Antibody Fv variants against an Abyssibacter DOPA 4,5-dioxygenase

The target was a DOPA 4,5-dioxygenase from Abyssibacter, or possibly one domain of it. Its site comprised a helix bearing basic, polar and hydrophobic side chains, an acidic loop, and a strand with the loop that followed it.

Target sequence: MIVQAASHPAWFHLHIYFDAQTQATARQLRQQILMEDWPLAYVGTLIPHAIGPHPRPMFELHAASAHLDAVCARLEARRGPHSVLIHPVQADEYAAHTRDARWLGPALALRLDRL

Starting antibody: VH: QVQLQESGPGLVKPSETLSLTCTVSGGSVSTNNVAWGWIRQPPGKGLEWIGSILHSGSTLYNPSLKSRVTISVDTSKNQFSLKMNSMTAADTAVYYCARFNSVNIGPVLTLLADRSTYWGQGTLVTVSS VL: QSALTQPPSVSGAPGQRVAISCTGSSANISEYSFVHWYQQLPRTAPKLLIYGNNFRASGVPDRFSGSQSGTSASLVITGLQPEDEADYFCQSFDRSLGAIVFGTGTKVTVL

Folding the sequences together gives this model.
Amino acid sequence: MIVQAASHPAWFHLHIYFDAQTQATARQLRQQILMEDWPLAYVGTLIPHAIGPHPRPMFELHAASAHLDAVCARLEARRGPHSVLIHPVQADEYAAHTRDARWLGPALALRLDRL
Amino acid sequence: QVQLQESGPGLVKPSETLSLTCTVSGGSVSTNNVAWGWIRQPPGKGLEWIGSILHSGSTLYNPSLKSRVTISVDTSKNQFSLKMNSMTAADTAVYYCARFNSVNIGPVLTLLADRSTYWGQGTLVTVSS
Amino acid sequence: QSALTQPPSVSGAPGQRVAISCTGSSANISEYSFVHWYQQLPRTAPKLLIYGNNFRASGVPDRFSGSQSGTSASLVITGLQPEDEADYFCQSFDRSLGAIVFGTGTKVTVL
């Protein structure tokens, strides 16, 4: 059995997508995340347009690997209509956004050429 | 439930250093996403935040006080402390320790109150000439 | 000087509604900087009432409510009761200073 040292990512990014019609519910979700003491070190601002690989408006969260399952469980319960991309932070960004990515709700077609 | 208790001298001479300690019980001073803070209130006046320290050792200080304030953590005693140099009569106040949440919102480390915000009962520090 | 401005006092009779404003700037009241409210009874520590603009702390009755619009926030007390006579402070985080800031304070008097 091959043992890989330091093969576990230390951090995950979670992207919560919205559009003009759901921007208000995204803002409300973001406020709830902040006020309910979720185990996050970073909560992004609302980005009201597509940026980089992200095809829709979104905000992002950063979770340490140890807290990822708890954050995902809370998001599954609270996300409503918002799709969530979850990916590891690693040097291979293409793999992070494809092979190693996870989705809550409907997956979106990422702009992978913008990585 | 987390409880905070201030301790230290109630009287400090002008020009000397104030040293206060806050003892944390019912929780750990090393808790992630928590900022441990000091706030003061001169008699009959409003609240002034002095500074806060995170579990990482990172500190934020009130810019008007930064040159004479040091906040530190002693994890072995589950305490955090305030040192304030060059005390004057204007520094006479009730000093509180408090627990706040910390999180980066975008590129900015931000301190928030939330349902886990707790304050100590306060300790009066008098600076007498 | 305080970065958040409140009226020095407001008053109301029992059962009435009072509102306390907290006025700041885009650096300290915004969608990224929330307002928290504290009640302070004489010779006691401040007690958290409202956090994150409109969330009530544990044990706070629903006659206390908060809101935020633009660079201002408001604490509203309905059904005013004698025990509501206290000082009230708003608090936020000023993102340009990297500092917690408190409002100037409002004394609520119950007539």
């Amino acid at each position: 059995m091959i043992v890989q040292a330091a093969s576990h990512p230390a951090w995950f990014h979670l992207h919560i997508y919205f559009d003009a019609q759901t921007q208000a519910t995204a803002r409300q979700l973001r406020q709830q995340i902040l006020m309910e003491d979720w185990p996050l070190a970073y909560v992004g601002t609302l980005i009201p347009h597509a940026i980089g690989p992200h095809p829709r408006p979104m905000f992002e969260l950063h979770a340490a690997s140890a807290h990822l399952d708890a954050v995902c469980a809370r998001l599954e319960a609270r996300r409503g209509p918002h799709s969530v991309l979850i990916h590891p932070v690693q040097a291979d960004e293409y793999a992070a956004h494809t092979r190693d990515a996870r989705w809550l709700g409907p997956a979106l077609a990422l702009r992978l050429d913008r990585l | 439930q987390v409880q905070l208790q201030e301790s230290g001298p109630g009287l400090v001479k002008p020009s000397e250093t104030l040293s206060l300690t806050c003892t944390v019980s019912g929780g750990s001073v090393s808790t992630n996403n928590v900022a441990w803070g000091w706030i003061r209130q001169p008699p009959g006046k409003g609240l002034e935040w002095i500074g806060s320290i995170l579990h990482s050792g990172s500190t934020l200080y009130n810019p008007s006080l930064k040159s004479r304030v040091t906040i530190s953590v002693d994890t072995s005693k589950n305490q955090f402390s305030l040192k304030m140099n060059s005390m004057t009569a204007a520094d006479t106040a009730v000093y509180y320790c408090a627990r706040f949440n910390s999180v980066n919102i975008g590129p900015v480390l931000t301190l928030l109150a939330d349902r886990s915000t707790y304050w100590g009962q306060g300790t009066l520090v008098t600076v007498s000439s | 000087q305080s970065a958040l401005t409140q009226p020095p006092s407001v008053s109301g009779a029992p059962g009435q509604r009072v509102a306390i404003s907290c006025t700041g700037s885009s650096a300290n009241i915004s969608e990224y900087s929330f307002v928290h409210w504290y009640q302070q009874l004489p010779r006691t520590a401040p007690k958290l009432l409202i956090y994150g603009n409109n969330f009530r702390a544990s044990g706070v009755p629903d006659r206390f409510s908060g809101s935020q619009s633009g660079t201002s926030a408001s604490l509203v007390i309905t059904g005013l009761q004698p025990e509501d006579e206290a000082d009230y402070f708003c608090q936020s985080f000023d993102r340009s200073l990297g500092a917690i800031v408190f409002g100037t304070g409002t004394k609520v008097t119950v007539l």

All structures, and all verdicts on whether binding rose, fell or held, were computed rather than measured. Numbering runs sequentially along each chain. Antibody residues carry the label VH or VL, and unlabelled residues belong to the target.

In the starting model, CDR-H3 paired its backbone with Val43 of the strand and rested against Leu34 and Met35 of the helix, while VL covered the helix from Arg27 to Met35. Each variant was built on the best design so far, called the reference, and compared with it.

1. Arginine in place of both VH Asn33 and VH Asn104 left predicted affinity about the same. In CDR-H1, VH Arg33 exchanged a hydrogen bond to the Leu40 backbone for a salt bridge with Asp37 and contact with Pro39. In CDR-H3, VH Arg104 lay against Tyr42 and kept the backbone bond to Val43, just as asparagine had. Neither edit was retained.

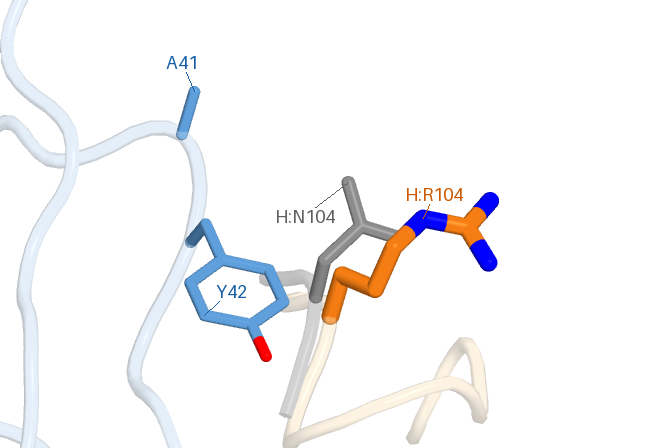
Arginine in place of VH Asn104 beside Ala41 and Tyr42, with the old side chain gray, the new one orange and target residues blue. These views use one predicted model apiece and draw its polar contacts as dashes; the description keeps to bonds found in a majority of the models.

2. With tryptophan in place of VH Val103 and serine in place of VH Asn104, the variant scored far below the reference. The original CDR-H3 pair had touched Leu34, Tyr42 and Val43, but the variant could not be placed reliably on the target. Tryptophan may have been too bulky beside Leu34, although its effect could not be separated from that of serine.

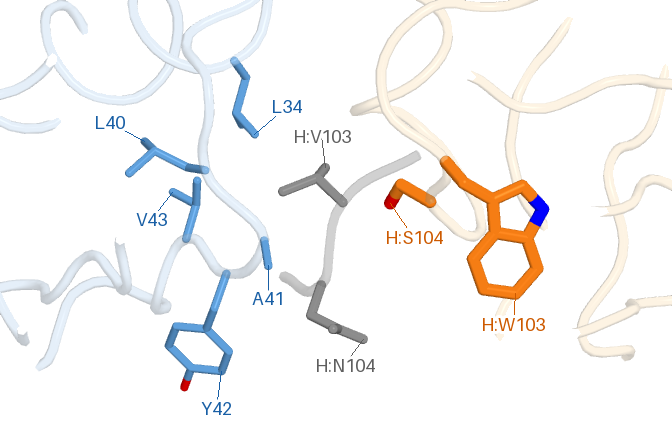
Tryptophan in place of VH Val103 and serine in place of VH Asn104, overlaid on the reference pose near Leu34, Tyr42 and Val43.

3. Arginine in place of VH Asn101, together with tyrosine in place of VH Asn104, increased predicted affinity. VH Asn101 had only grazed Leu34 and Asp37, whereas the longer arginine hydrogen-bonded to the Leu34 backbone. VH Tyr104 kept the contacts with Tyr42 and Val43 and added a backbone bond to Ala41, extending the pairing along the strand. These gains apparently outweighed the loss of the bond from VH Asn33 to Leu40, though neither edit could be credited alone. Both entered the reference.

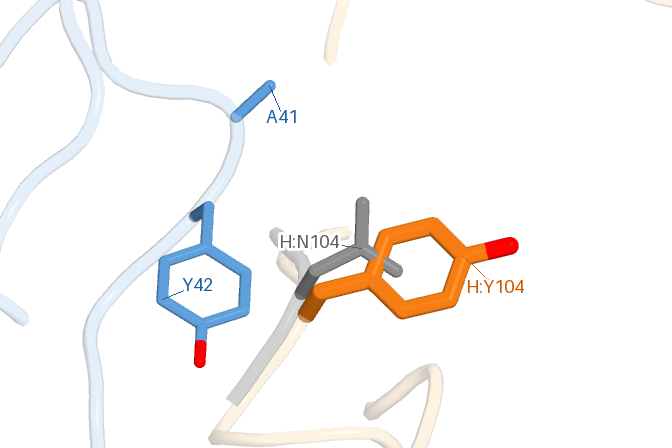
Tyrosine in place of VH Asn104, with Ala41 and Tyr42.

4. Methionine in place of VH Leu112 was expected to hurt binding greatly. Both side chains sat against Met35 from CDR-H3, while elsewhere VL Tyr32 lost its contact with Arg30. Branched leucine may have fitted the helix better than flexible methionine, but the contacts did not explain so large a drop.

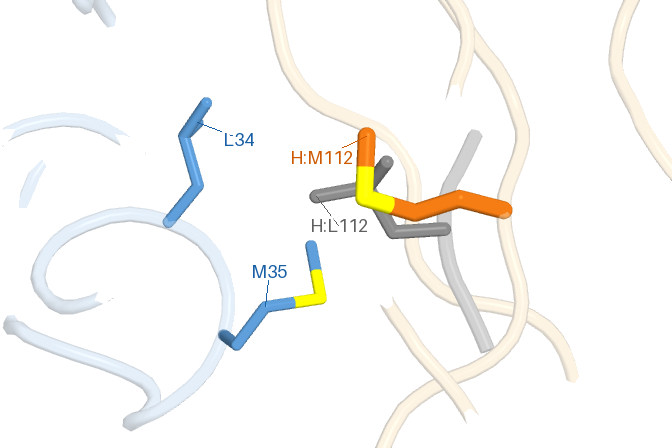
Methionine in place of VH Leu112, with Leu34 and Met35.

5. Serine in place of VH Val103 was strongly disfavored by the calculation. Valine had nestled against Leu34 and Tyr42, between helix and strand, and with serine no dependable binding pose emerged. This single edit suggested that a small polar group was a poor substitute for hydrophobic contact there.

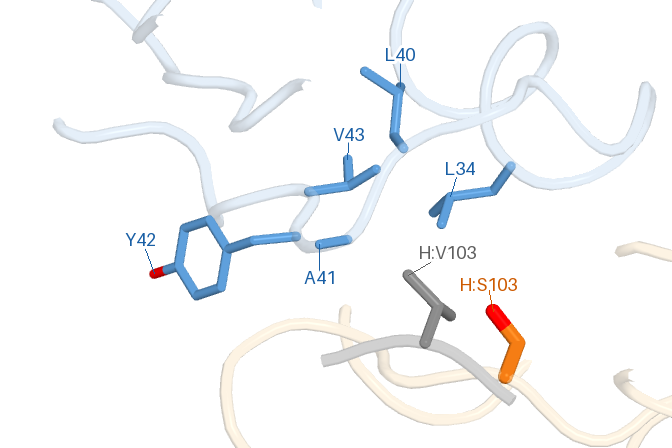
Serine in place of VH Val103, with Leu34 and the stretch from Leu40 to Val43.

6. The variant with valine in place of VH Arg115 was expected to be a much weaker binder. This CDR-H3 arginine had only brushed Met35, Glu36 and Asp37, yet without it the antibody's position became uncertain. Its positive charge may have complemented the acidic loop even without close contact.

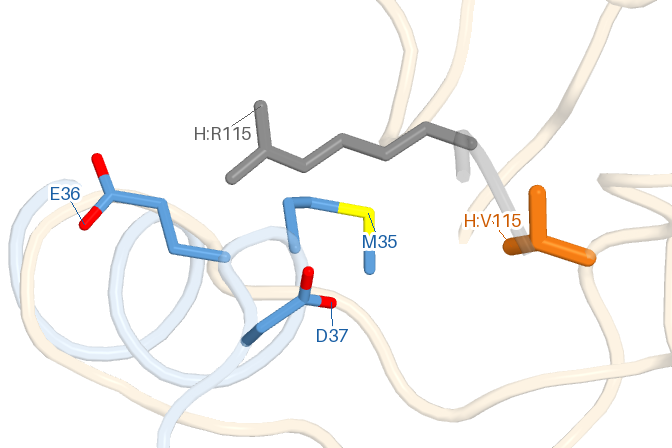
Valine in place of VH Arg115, overlaid on the reference pose near Met35, Glu36 and Asp37.

7. Isoleucine in place of VH Val103 scored about level with the reference. It preserved the contact with Leu34 and leaned on Leu40 and Ala41 instead of Tyr42. The position seemed to accept either branched hydrophobic side chain, with no evident reward for the extra carbon, and valine stayed.

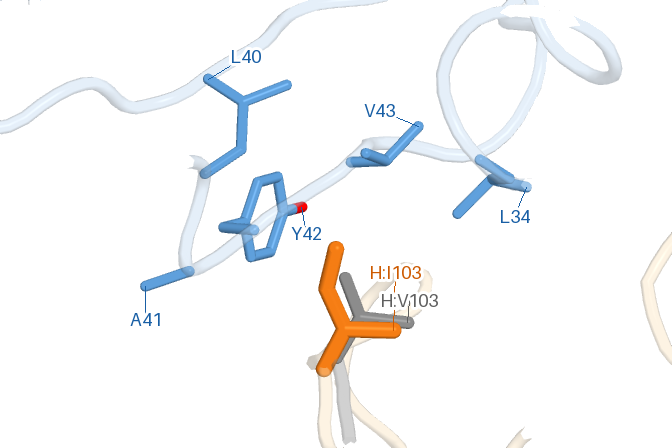
Isoleucine in place of VH Val103, with Leu34, Leu40, Ala41 and Tyr42.

8. With glutamate in place of both VH Gly106 and VL Tyr32, predicted affinity decreased. In CDR-L1, the tyrosine had lain against Arg30 and Thr45 and hydrogen-bonded to the Leu46 backbone; glutamate instead formed a salt bridge with Arg30. In CDR-H3, VH Glu106 lost glycine's backbone bond to Val43 and scarcely reached Tyr42. VH Tyr104 also lost its bonds to the strand, and VH Val103 its packing against Leu34. A side chain at the glycine position plausibly disturbed the strand pairing, but the edits were not tested separately.

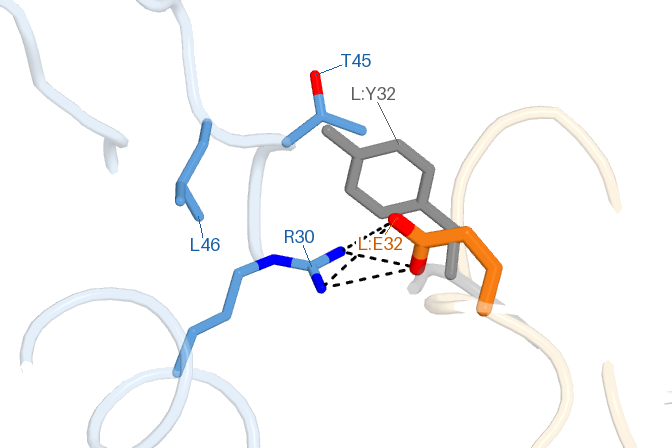
Glutamate in place of VL Tyr32, with Arg30, Thr45 and Leu46.

9. Leucine in place of both VL Phe34 and VL Gly52 scored far below the reference. The CDR-L1 phenylalanine had covered the target's Gln31, Leu34 and Met35, whereas its replacement made only glancing contact with Leu34. In CDR-L2, VL Leu52 kept the backbone bond to Gln31 and gained packing against Leu34 and Met35, while VH Val103 lost its hold on Leu34. Removal of the ring, crowding at the helix, or both could have been responsible.

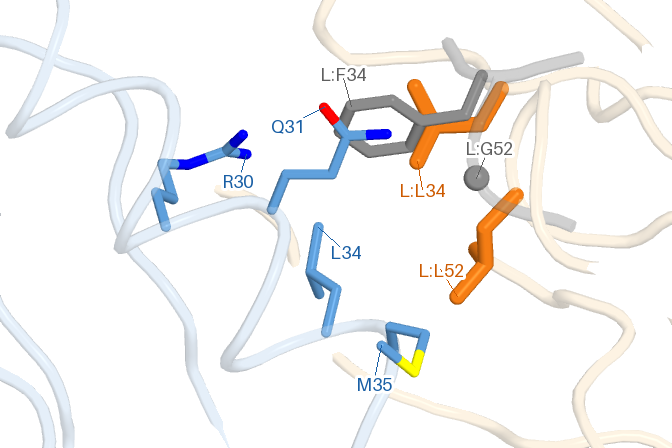
Leucine in place of VL Phe34 and VL Gly52, with the target's Gln31, Leu34 and Met35.

10. Glutamate in place of VH Asn32 was favored by the calculation. The CDR-H1 asparagine had made no consistent contact with the target, and glutamate only skimmed His67. So faint a contact did not account for the gain. This variant became the reference.

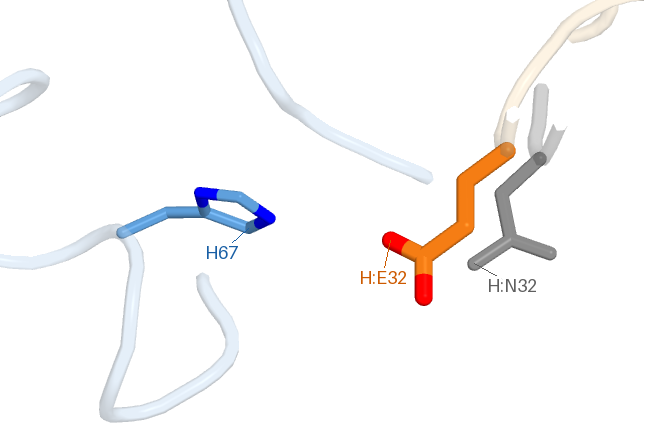
Glutamate in place of VH Asn32, with His67.

11. With tyrosine in place of VH Arg115, predicted affinity decreased sharply. In the current reference the arginine formed a salt bridge with Asp37, while the tyrosine variant yielded no trustworthy arrangement of the complex. A large aromatic residue had now fared poorly, like the small valine, which pointed toward charge more than bulk.

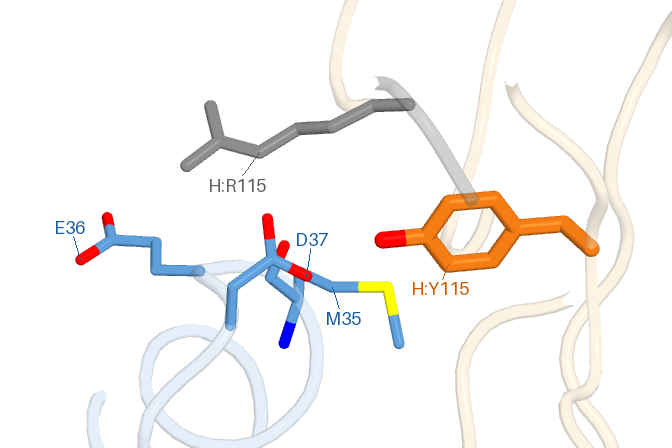
Tyrosine in place of VH Arg115, overlaid on the reference pose near Met35, Glu36 and Asp37.

12. Aspartate in place of VL Tyr32 was expected to help binding, and it joined the reference. Tyrosine's contacts with Arg30, Thr45 and Leu46 gave way to a salt bridge with Arg30. VL Glu31 also gained a backbone hydrogen bond to Arg30, and VL Asn54 a hydrogen bond to Gln31. The short acidic side chain may have let VL settle against the basic part of the helix. This hinted that the glycine edit had been the costly one in variant 8, although glutamate and aspartate need not behave alike.

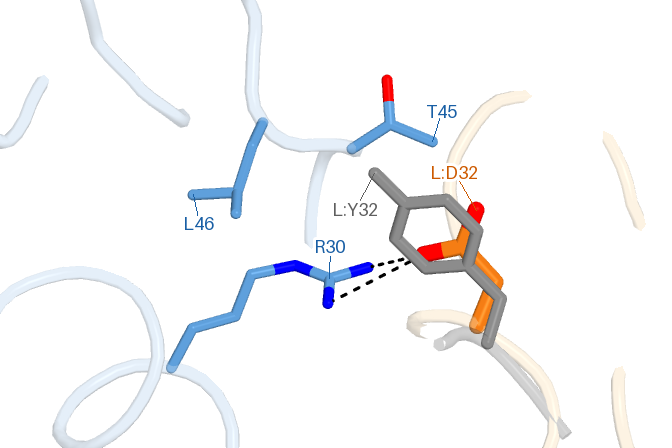
Aspartate in place of VL Tyr32, with Arg30, Thr45 and Leu46.

13. Lysine in place of VH Arg115 made little difference to predicted affinity. In this reference the arginine lightly touched Met35 and Glu36, and lysine just reached Asp37. Meanwhile VH Arg101 traded its salt bridge with Asp37 for a hydrogen bond to the Trp38 backbone. Lysine was the only tolerated replacement of those tried, supporting a role for positive charge. Arginine was kept.

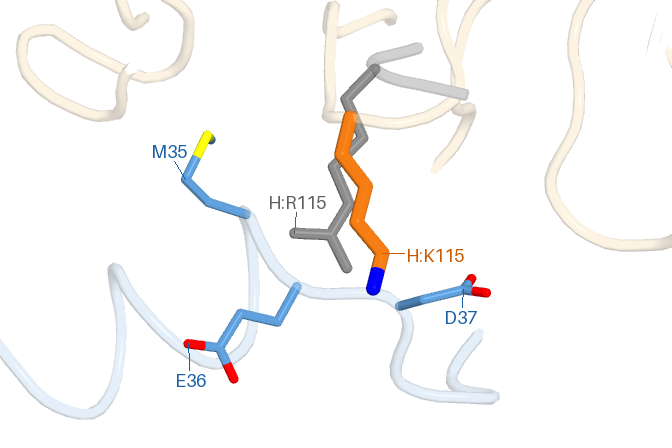
Lysine in place of VH Arg115, with Met35, Glu36 and Asp37.

14. Tryptophan in place of VH Tyr104 was neither favored nor disfavored by the calculation. Both residues rested against Tyr42 and made backbone bonds to Ala41 and Val43. The larger ring apparently added little to an interaction made largely through the main chain, and tyrosine remained.

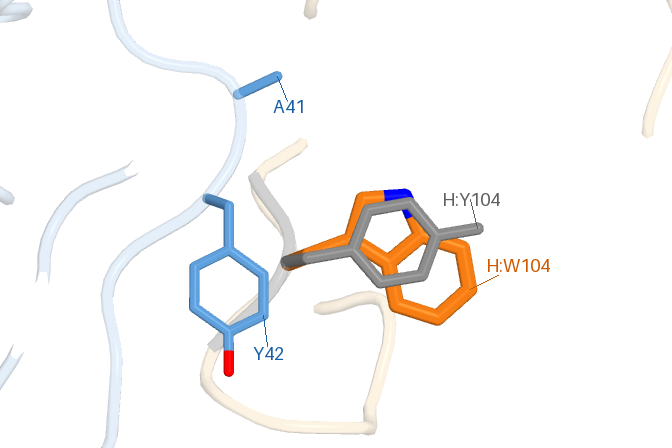
Tryptophan in place of VH Tyr104, with Ala41 and Tyr42.

The best design overall was variant 12, carrying VH Glu32, VH Arg101, VH Tyr104 and VL Asp32. It scored far above the starting antibody, and its interface was modelled with confidence.

Final antibody: VH: QVQLQESGPGLVKPSETLSLTCTVSGGSVSTENVAWGWIRQPPGKGLEWIGSILHSGSTLYNPSLKSRVTISVDTSKNQFSLKMNSMTAADTAVYYCARFRSVYIGPVLTLLADRSTYWGQGTLVTVSS VL: QSALTQPPSVSGAPGQRVAISCTGSSANISEDSFVHWYQQLPRTAPKLLIYGNNFRASGVPDRFSGSQSGTSASLVITGLQPEDEADYFCQSFDRSLGAIVFGTGTKVTVL

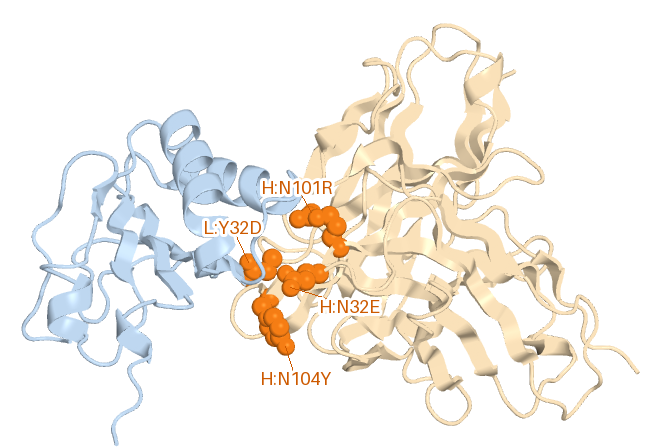
The whole final complex, with the target pale blue, the antibody pale orange and side chains that differ from the start as orange spheres.

Along the target's strand, the predictions favored backbone pairing through VH Tyr104 and VH Gly106, with tryptophan serving about as well as tyrosine. Over Leu34 and Met35 they favored a hydrophobic cover that included valine or isoleucine at VH 103 and leucine at VH 112. VH Ile105 and the rings of VL Phe34, VL Tyr51 and VL Phe55 completed that cover, though none was tested alone.

The favored charges complemented the target's: VL Glu31 and VL Asp32 faced Arg27 and Arg30, while VH Arg101 and arginine or lysine at VH 115 lay near the acidic loop. Glutamate at VH 32 was also preferred, for unclear reasons. The predictions argued against serine at VH 103, methionine at VH 112 and uncharged residues at VH 115. With less certainty, because the edits came in pairs, they also disfavored tryptophan at VH 103, losing the ring of VL Phe34, and replacing VH Gly106 or VL Gly52 with larger residues.